# Editing an antibody Fv against a winged helix-turn-helix protein

The target was a winged helix-turn-helix domain-containing protein from Gammaproteobacteria, or possibly one domain of it: MTEPLPTSAKAQRERLFAYLLAHHQINTADCRSKLDILHPPARVLELRRQGHRIYTHWETIDTGKAKHRIGRYVLFSEGGE

The starting antibody Fv was: VH: QVQLVQSGAEVKKPGSSVKVSCKASGGTSKYSYVSWVRQAPGQGLEWMGWIFDRFSYTNYAQKFQGRVIITADESSNTAYMELNSLKSEDTAVYYCAKYYKLTKRTSGGYYSRYDEIWGQGTMVTVSS VL: DIVLTQTPLSLPVSLGDQASISCRSSQSFLGSNGNSLFHWYLQKPGQSPKLLIYKVSNRASGVPDRFSGSGSGTDFTLKISRVEAEDLGVYFCSQLDYLLVITFGAGTKLELK

Here is the predicted structure of the unmutated complex.
């Protein structure tokens, strides 16, 4: 049995940051399902306060019965050329 | 142009500790991170953990949790891997690898680049 | 946990041959944009591993176009269209999970017949 992921805000921020660096973006549904982060906007705000340049892009998901607005977070980085 | 230079080979006794350094010469990136990977003689590659050096965020492989400490010194552009309670099966070449990523917004989406540089390796021999 | 299975483990070739190496993962890790952090490395004798292909199909800087990567989901392939002497060594596949935990395949030794 795999141990559950740590639930502290610090652990969630570190998972989110690692994912964003590797994959450059994530939406809120994936934050929950892939990273076990219940309140992604709070973690994103905390990361921004730490100086990370994270942009929120709003996208619409159409389920065929309703449209839902979901956030997509993108990490912008400096470096390279 | 970026190079990673690791500290020299070490011979250690079981139960002791080793601390391997990895100095980057050049390359400035806020969002780089360093992984440590080892390779026992004649064996494959085994990931040990990473650090986001500017932020001191770490993650360790479960096998090494409690025995490994990965740190970084931003002022010297150097990362360190310390492995405690050494056993003979810890005999391996220890590599650092540094990852650089740039992601920025464009009119048509997002641009990203990926770059990865490995150190020369540090042989650590654990024997009585 | 995650296992990467490389086949074959040894691949004897003649120079100029086409070579193909397979890697199968026990689990898929697709990012929000459909990207998979699946990479290939070459380790030449006495050297550090060197990144060859990143994110399934992207050649790293300085890698000749005779190297190509492909795959999706859990099945990935590295191909060399015409093997040269400088291509000999051990090829490793790798995959990162969503937390950047890296798993490596056992390696495929590309060697002369």
């Amino acid at each position: 049995m795999t141990e559950p992921l740590p639930t502290s805000a610090k652990a969630q921020r570190e998972r989110l940051f690692a994912y964003l660096l590797a994959h450059h973006q994530i939406n809120t549904a994936d934050c929950r399902s892939k990273l076990d982060i219940l309140h992604p906007p709070a973690r994103v705000l905390e990361l921004r306060r730490q100086g990370h340049r994270i942009y929120t892009h709003w996208e619409t998901i159409d389920t065929g019965k309703a449209k839902h607005r979901i956030g997509r977070y993108v990490l912008f980085s400096e470096g390279g050329e | 142009q970026v190079q990673l230079v690791q500290s020299g080979a070490e011979v250690k006794k079981p139960g002791s500790s080793v601390k391997v350094s990895c100095k980057a010469s050049g390359g400035t990136s806020k969002y780089s991170y360093v992984s440590w990977v080892r390779q026992a003689p004649g064996q494959g590659l085994e990931w040990m953990g990473w650090i986001f050096d500017r932020f001191s965020y770490t993650n360790y492989a479960q096998k090494f949790q409690g025995r490994v400490i990965i740190t970084a010194d931003e002022s010297s552009n150097t990362a360190y891997m310390e492995l405690n309670s050494l056993k003979s099966e810890d005999t391996a070449v220890y590599y650092c690898a540094k990852y650089y990523k740039l992601t920025k917004r464009t009119s048509g989406g997002y641009y990203s680049r990926y770059d990865e540089i490995w150190g020369q390796g540090t042989m650590v021999t654990v024997s009585s | 946990d995650i296992v990467l299975t490389q086949t074959p483990l040894s691949l004897p070739v003649s120079l100029g041959d086409q070579a193909s190496i397979s890697c199968r993962s026990s689990q898929s890790f697709l990012g929000s944009n459909g990207n998979s952090l699946f990479h290939w490395y070459l380790q030449k004798p006495g050297q550090s591993p060197k990144l060859l292909i990143y994110k399934v199909s992207n050649r790293a800087s300085g890698v000749p176009d005779r190297f190509s990567g492909s795959g999706s989901g859990t099945d990935f392939t590295l191909k060399i269209s015409r093997v040269e002497a400088e291509d000999l060594g051990v090829y490793f596949c790798s995959q990162l999970d969503y937390l950047l935990v890296i798993t490596f395949g056992a390696g495929t030794k590309l060697e002369l017949k």

Binder residues carry H: for the heavy chain or L: for the light chain, and residues without a prefix belong to the target. Numbering is sequential along each chain. Nothing here was measured in an experiment; all structures and binding effects were computational predictions.

The site centered on a target helix running from Glu14 to His23, which presented Phe17, Ala18, Tyr19, Leu21 and Ala22. Around it lay His24, Asp30, Lys34, His52, Tyr55 and the loop from Phe76 to Glu78. In the starting model, CDR-H1 and CDR-H2 covered the Phe17 side, the light chain covered the Tyr19 side, and CDR-H3 reached the loop. Each round was compared with the baseline, meaning the best design up to that point.

## Round 1: H:Y31L

H:Y31L in CDR-H1 scored below the baseline and was dropped. The tyrosine had rested against Phe17, Leu21, His52 and Ser77, with a hydrogen bond to His52. Leucine has neither the broad ring nor the hydroxyl, but the variant could not be placed reliably, so the cause stayed uncertain.

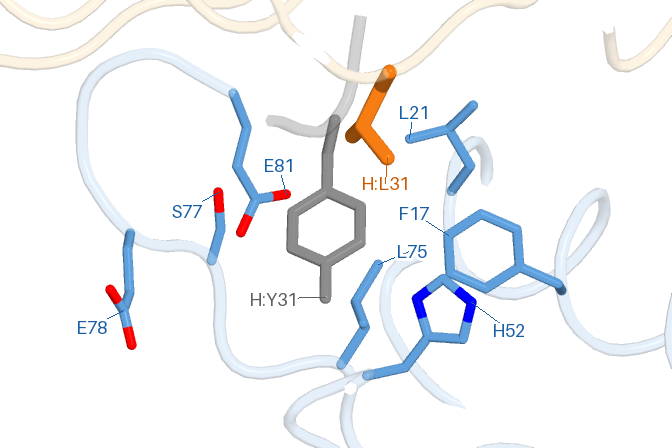
H:Y31L near Phe17, Leu21, His52 and Ser77, with the old side chain in gray, the new one in orange and target residues in blue. In every panel, a dashed line is a polar contact in that particular model; some don't hold up in repeat predictions, and the text doesn't count them.

## Round 2: H:Y57I and H:T103G

With H:Y57I and H:T103G together, predicted affinity fell sharply, and neither was kept. H:Tyr57 had contacted Glu14 and Phe17 and hydrogen-bonded to Gln50, while H:Thr103 had touched His24 and made backbone hydrogen bonds to Ser77. No trustworthy pose emerged. Removing a ring and loosening CDR-H3 with glycine could each have contributed.

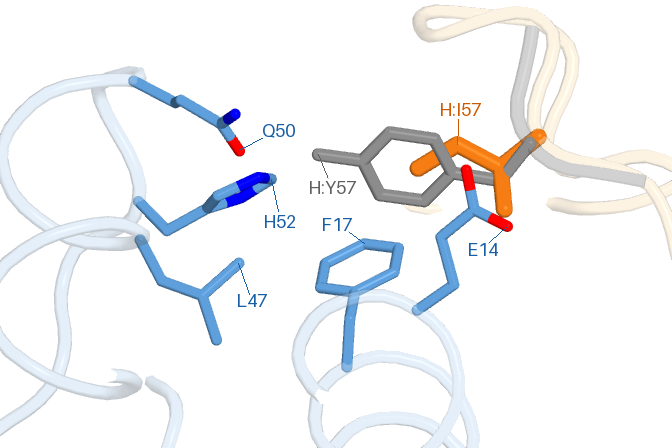
H:Y57I overlaid on the earlier pose, beside Glu14, Phe17 and Gln50.

## Round 3: H:Y31K

H:Y31K scored about level with the baseline, which stayed in place. Lysine only grazed Phe17, Leu21, Gly51 and His52, and the His52 hydrogen bond disappeared. Elsewhere, H:Thr103 gained Phe76, H:Tyr57 lost Phe17 and H:Leu102 lost Glu78. The ring was apparently not essential, and these contacts did not explain why lysine fared better than leucine.

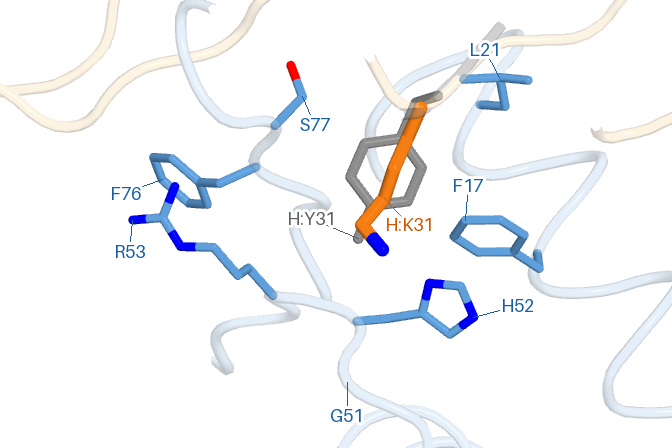
H:Y31K among Phe17, Leu21, Gly51 and His52.

## Round 4: H:R105K

The CDR-H3 edit H:R105K was computed to be roughly neutral and was not adopted. Lysine preserved the positive charge and the packing against Tyr55 and Phe76, adding a hydrogen bond to Tyr55. Other shifts may have offset one another: H:Lys30 picked up Glu78 as H:Leu102 released it, and H:Lys101 lost its bond to the Ala22 backbone.

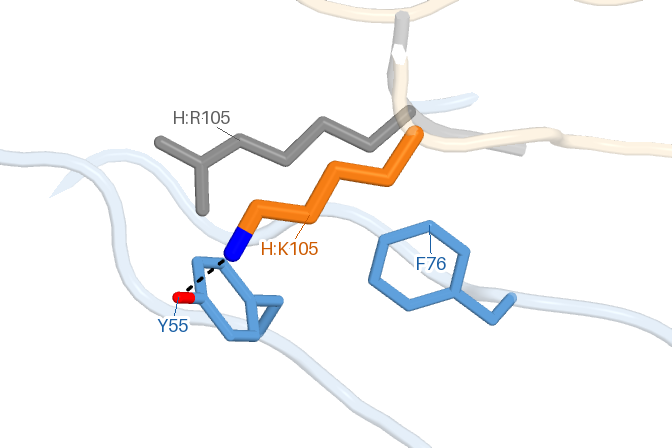
H:R105K next to Tyr55 and Phe76.

## Round 5: H:Y33F

Predicted affinity rose with H:Y33F, which became part of the baseline. This CDR-H1 tyrosine had only brushed Leu21, and phenylalanine made no consistent target contact; H:Tyr57 also lost Phe17. The contacts therefore did not explain the gain, although removing a hydroxyl near a hydrophobic patch might have lowered the cost of shedding water.

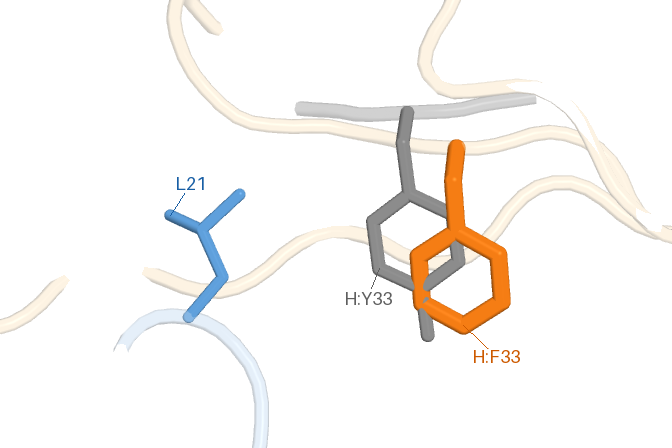
H:Y33F with target Leu21.

## Round 6: L:Y98L and L:L100I

The CDR-L3 pair L:Y98L and L:L100I was expected to hurt binding and was discarded. L:Tyr98 had lain against Tyr19 and Lys34, and L:Leu100 had covered Ala18 and Ala22. The variant had no dependable pose. Both replacements were hydrophobic, suggesting that hydrophobicity alone was not enough at one or both positions.

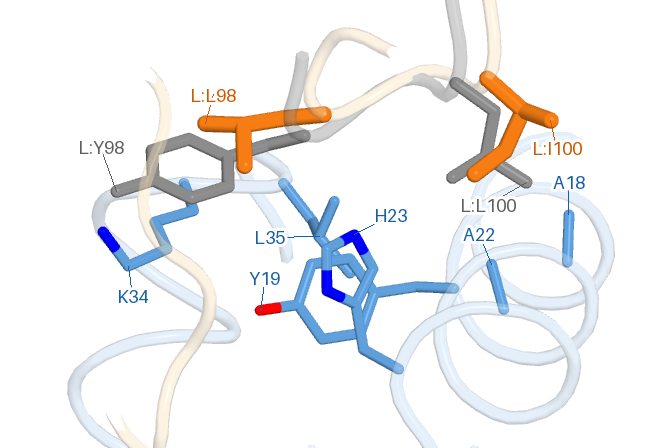
L:Y98L and L:L100I facing Ala18, Tyr19, Ala22 and Lys34.

## Round 7: H:K104S and H:Y110I

Combining H:K104S with H:Y110I left predicted affinity about the same, so the baseline stood. H:Lys104 had skimmed Phe76 and Ser77, and H:Tyr110 had packed against His24, Val74 and Phe76. Neither replacement held a steady contact, which suggested that even the well-placed tyrosine had added little net benefit.

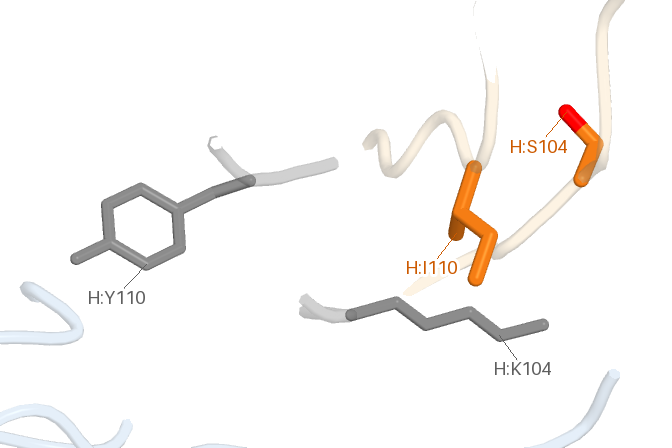
H:Y110I and H:K104S, with the old binder laid onto the new pose and no target residue near enough to draw.

## Round 8: H:Y57Q and L:Y98Q

H:Y57Q with L:Y98Q scored far below the baseline and was rejected. H:Tyr57 had been contacting Glu14 and Ala18, and L:Tyr98 had been contacting Tyr19 and Lys34. The new contacts could not be assigned with confidence. Flexible, polar glutamine was plausibly a poor substitute for a flat ring, though the two effects could not be separated.

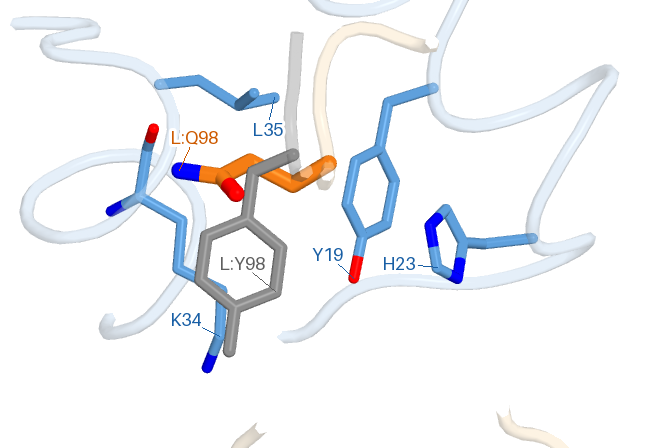
L:Y98Q superimposed on the earlier pose, near Tyr19, His23, Lys34 and Leu35.

## Round 9: L:L100D

L:L100D was computed to be strongly unfavorable, and leucine stayed. It had covered Ala18 and Ala22, whose methyl groups sat one helical turn apart. The variant gave no reliable pose, but aspartate in that spot would probably have buried a charge against a surface unable to compensate for it.

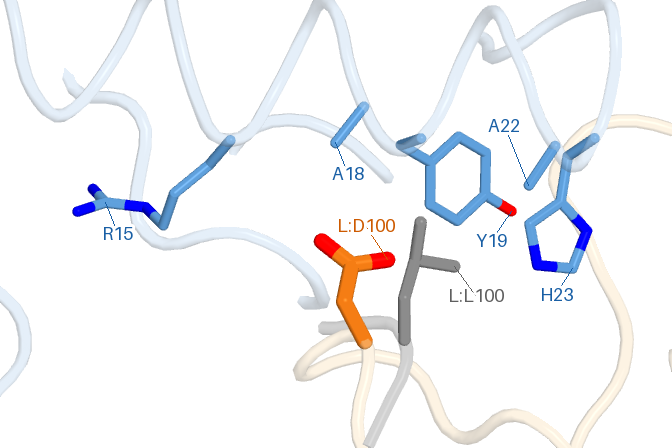
L:L100D placed on the earlier pose, opposite Ala18, Tyr19 and Ala22.

## Round 10: H:R105L

H:R105L made little difference to predicted binding and was not retained. In this baseline, arginine had touched Tyr55 and Phe76 and hydrogen-bonded to Tyr55. Leucine kept only Phe76, while L:Asn33 gained a bond to the His23 backbone. Together with round 4, this suggested that neither the charge nor the Tyr55 bond was required.

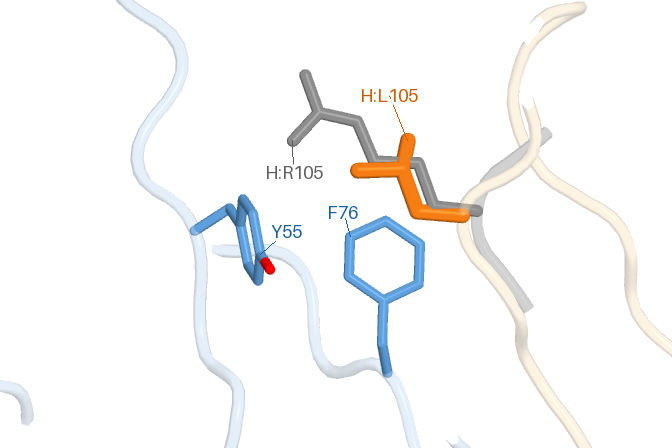
H:R105L alongside Tyr55 and Phe76.

## Round 11: H:T28V

The CDR-H1 edit H:T28V roughly tied with the baseline and was set aside. Threonine had made a glancing contact with Gly80, and the similarly sized valine made no lasting one, as suited a peripheral position. L:Ser32 lost its hydrogen bond to Asp30 without an evident net cost.

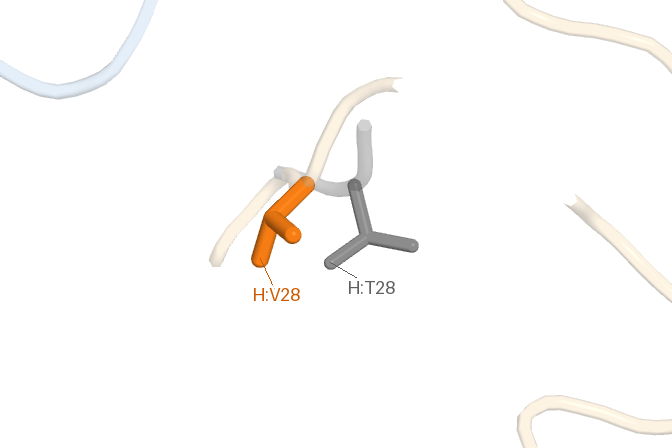
H:T28V, with no target residue close enough to show.

## Round 12: H:L102V

Predicted affinity held about steady with H:L102V, and the baseline was unchanged. Leucine had leaned on Glu78, whereas the shorter valine met Gly80. H:Thr103 also lost its backbone-to-backbone bond with Ser77. The target's glycine-rich tail may have accommodated several comparable arrangements.

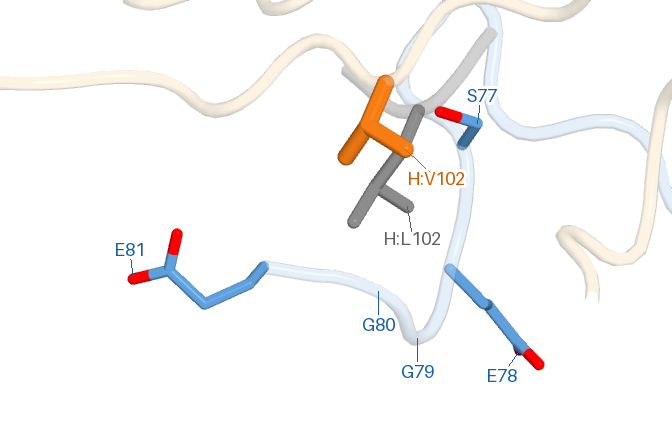
H:L102V beside the target stretch from Ser77 to Glu81.

## Round 13: H:T103K

H:T103K was expected neither to help nor to hurt, so threonine remained. Its His24 contact and backbone bonds to Ser77 gave way to faint lysine contacts from Ser77 to Gly80, and H:Arg105 lost Phe76. The contacts did not explain this tolerance. Nor did it clear H:T103G in round 2, since glycine affects a backbone differently.

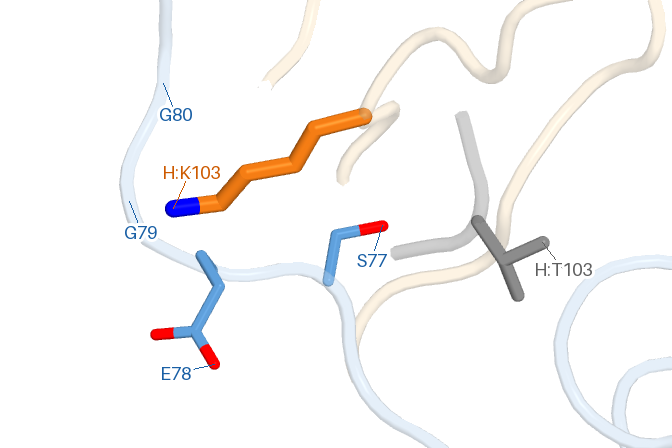
H:T103K near Ser77, Glu78, Gly79 and Gly80, with the old binder laid onto the new pose.

## Round 14: H:K101F and H:L102Y

The adjacent edits H:K101F and H:L102Y scored above the baseline, and both were carried forward. H:Lys101 had only loosely approached Leu21 through His24 and Ser77. Phenylalanine settled against Leu21 and Ala22, with a backbone hydrogen bond to Ser77, while H:Tyr102 contacted Gly79 in place of leucine's Glu78. Covering the nonpolar helix face with a ring was a plausible source of the gain, but neither edit was tested alone.

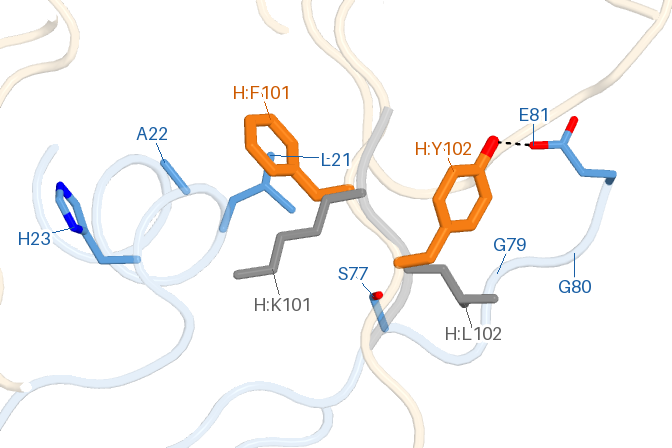
H:K101F and H:L102Y with Leu21, Ala22, Ser77 and Gly79.

## Round 15: H:E116I

H:E116I was computed to be favorable and joined the baseline. Neither side chain made steady target contact from this position near the end of CDR-H3. Elsewhere, H:Thr103 and H:Ser112 gained hydrogen bonds to His24 and H:Phe52 gained packing on Ala18, while H:Phe33 lost the contacts it had by then formed with Ala18 and Leu21. The effect was probably indirect, perhaps through the way the loop sat.

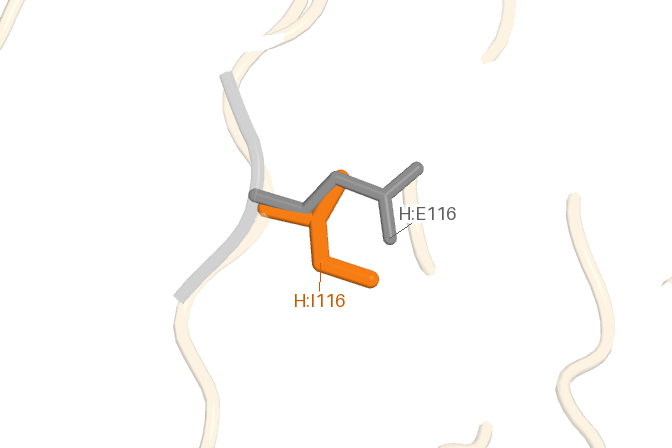
H:E116I, with no target residue within drawing range.

## Round 16: H:R54L

With H:R54L in CDR-H2, predicted affinity hardly moved, and the edit was left out. Arginine had made no persistent contact, whereas leucine reached Phe17. That pairing was chemically sensible, but several binder rings already surrounded Phe17, perhaps leaving little to gain.

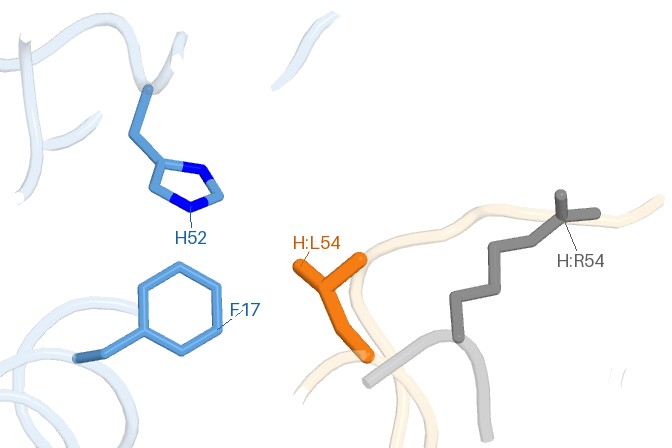
H:R54L near Phe17 and His52.

## Round 17: H:Y57N

H:Y57N lowered predicted affinity, so tyrosine was retained. Both residues packed against Glu14, so the contact partner alone did not explain the loss. The larger ring may have covered more surface or supported neighboring residues, an inference also compatible with rounds 2 and 8.

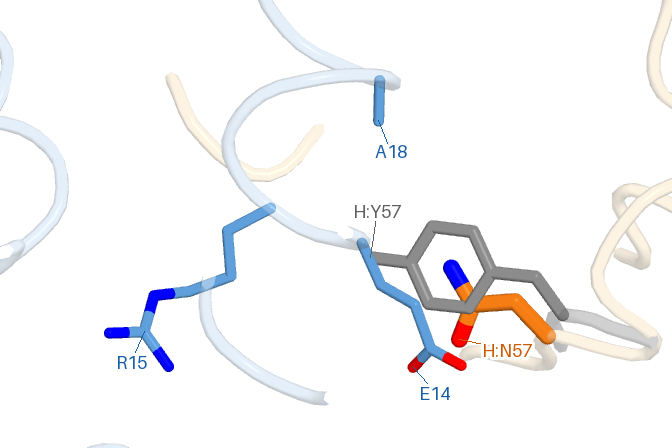
H:Y57N beside Glu14, Arg15 and Ala18.

## The resulting design

The best design combined H:Y33F, H:K101F, H:L102Y and H:E116I. It scored far above the start, and its interface was predicted with moderate confidence.

Its sequence was: VH: QVQLVQSGAEVKKPGSSVKVSCKASGGTSKYSFVSWVRQAPGQGLEWMGWIFDRFSYTNYAQKFQGRVIITADESSNTAYMELNSLKSEDTAVYYCAKYYFYTKRTSGGYYSRYDIIWGQGTMVTVSS VL: DIVLTQTPLSLPVSLGDQASISCRSSQSFLGSNGNSLFHWYLQKPGQSPKLLIYKVSNRASGVPDRFSGSGSGTDFTLKISRVEAEDLGVYFCSQLDYLLVITFGAGTKLELK

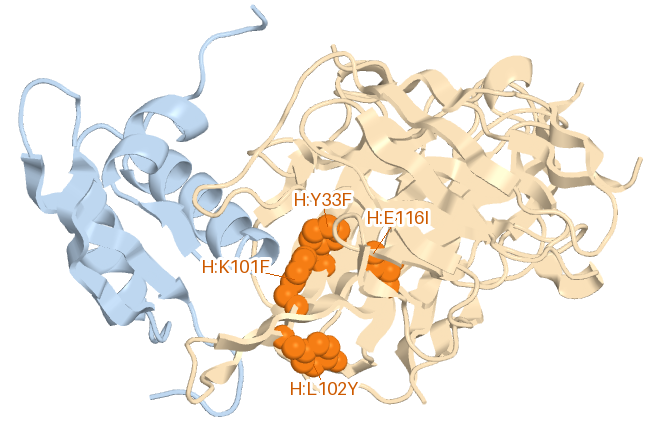
The final complex, with the target in pale blue, the binder in pale orange and the side chains changed from the start as orange spheres.

## What this target wanted from a binder

The predictions favored aromatic and hydrophobic coverage of the helix. H:Tyr31, H:Phe52 and H:Phe55 surrounded Phe17, H:Phe101 covered Leu21 and Ala22, and L:Leu100 covered Ala18 and Ala22. Tyrosines flanked this patch, with H:Tyr57 on Glu14 and L:Tyr98 on Tyr19 and Lys34. Single edits supported keeping L:Leu100 and H:Tyr57. The evidence for L:Tyr98, H:Phe101 and H:Tyr102 came only from paired edits, and H:Phe52 and H:Phe55 were never varied.

Polar contacts lined the rim, including bonds from H:Thr103 and H:Ser112 to His24 and from the CDR-H3 backbone to Ser77. Side chains facing the target's terminal loop were fairly permissive, and an extra contact did not by itself raise predicted affinity. The models also favored the less polar H:Phe33 and H:Ile116, although neither steadily touched the target in the final design.

The changes the predictions argued against were aspartate at L:Leu100, asparagine at H:Tyr57 and leucine at H:Tyr31, along with every tested pair that removed the ring of H:Tyr57 or L:Tyr98.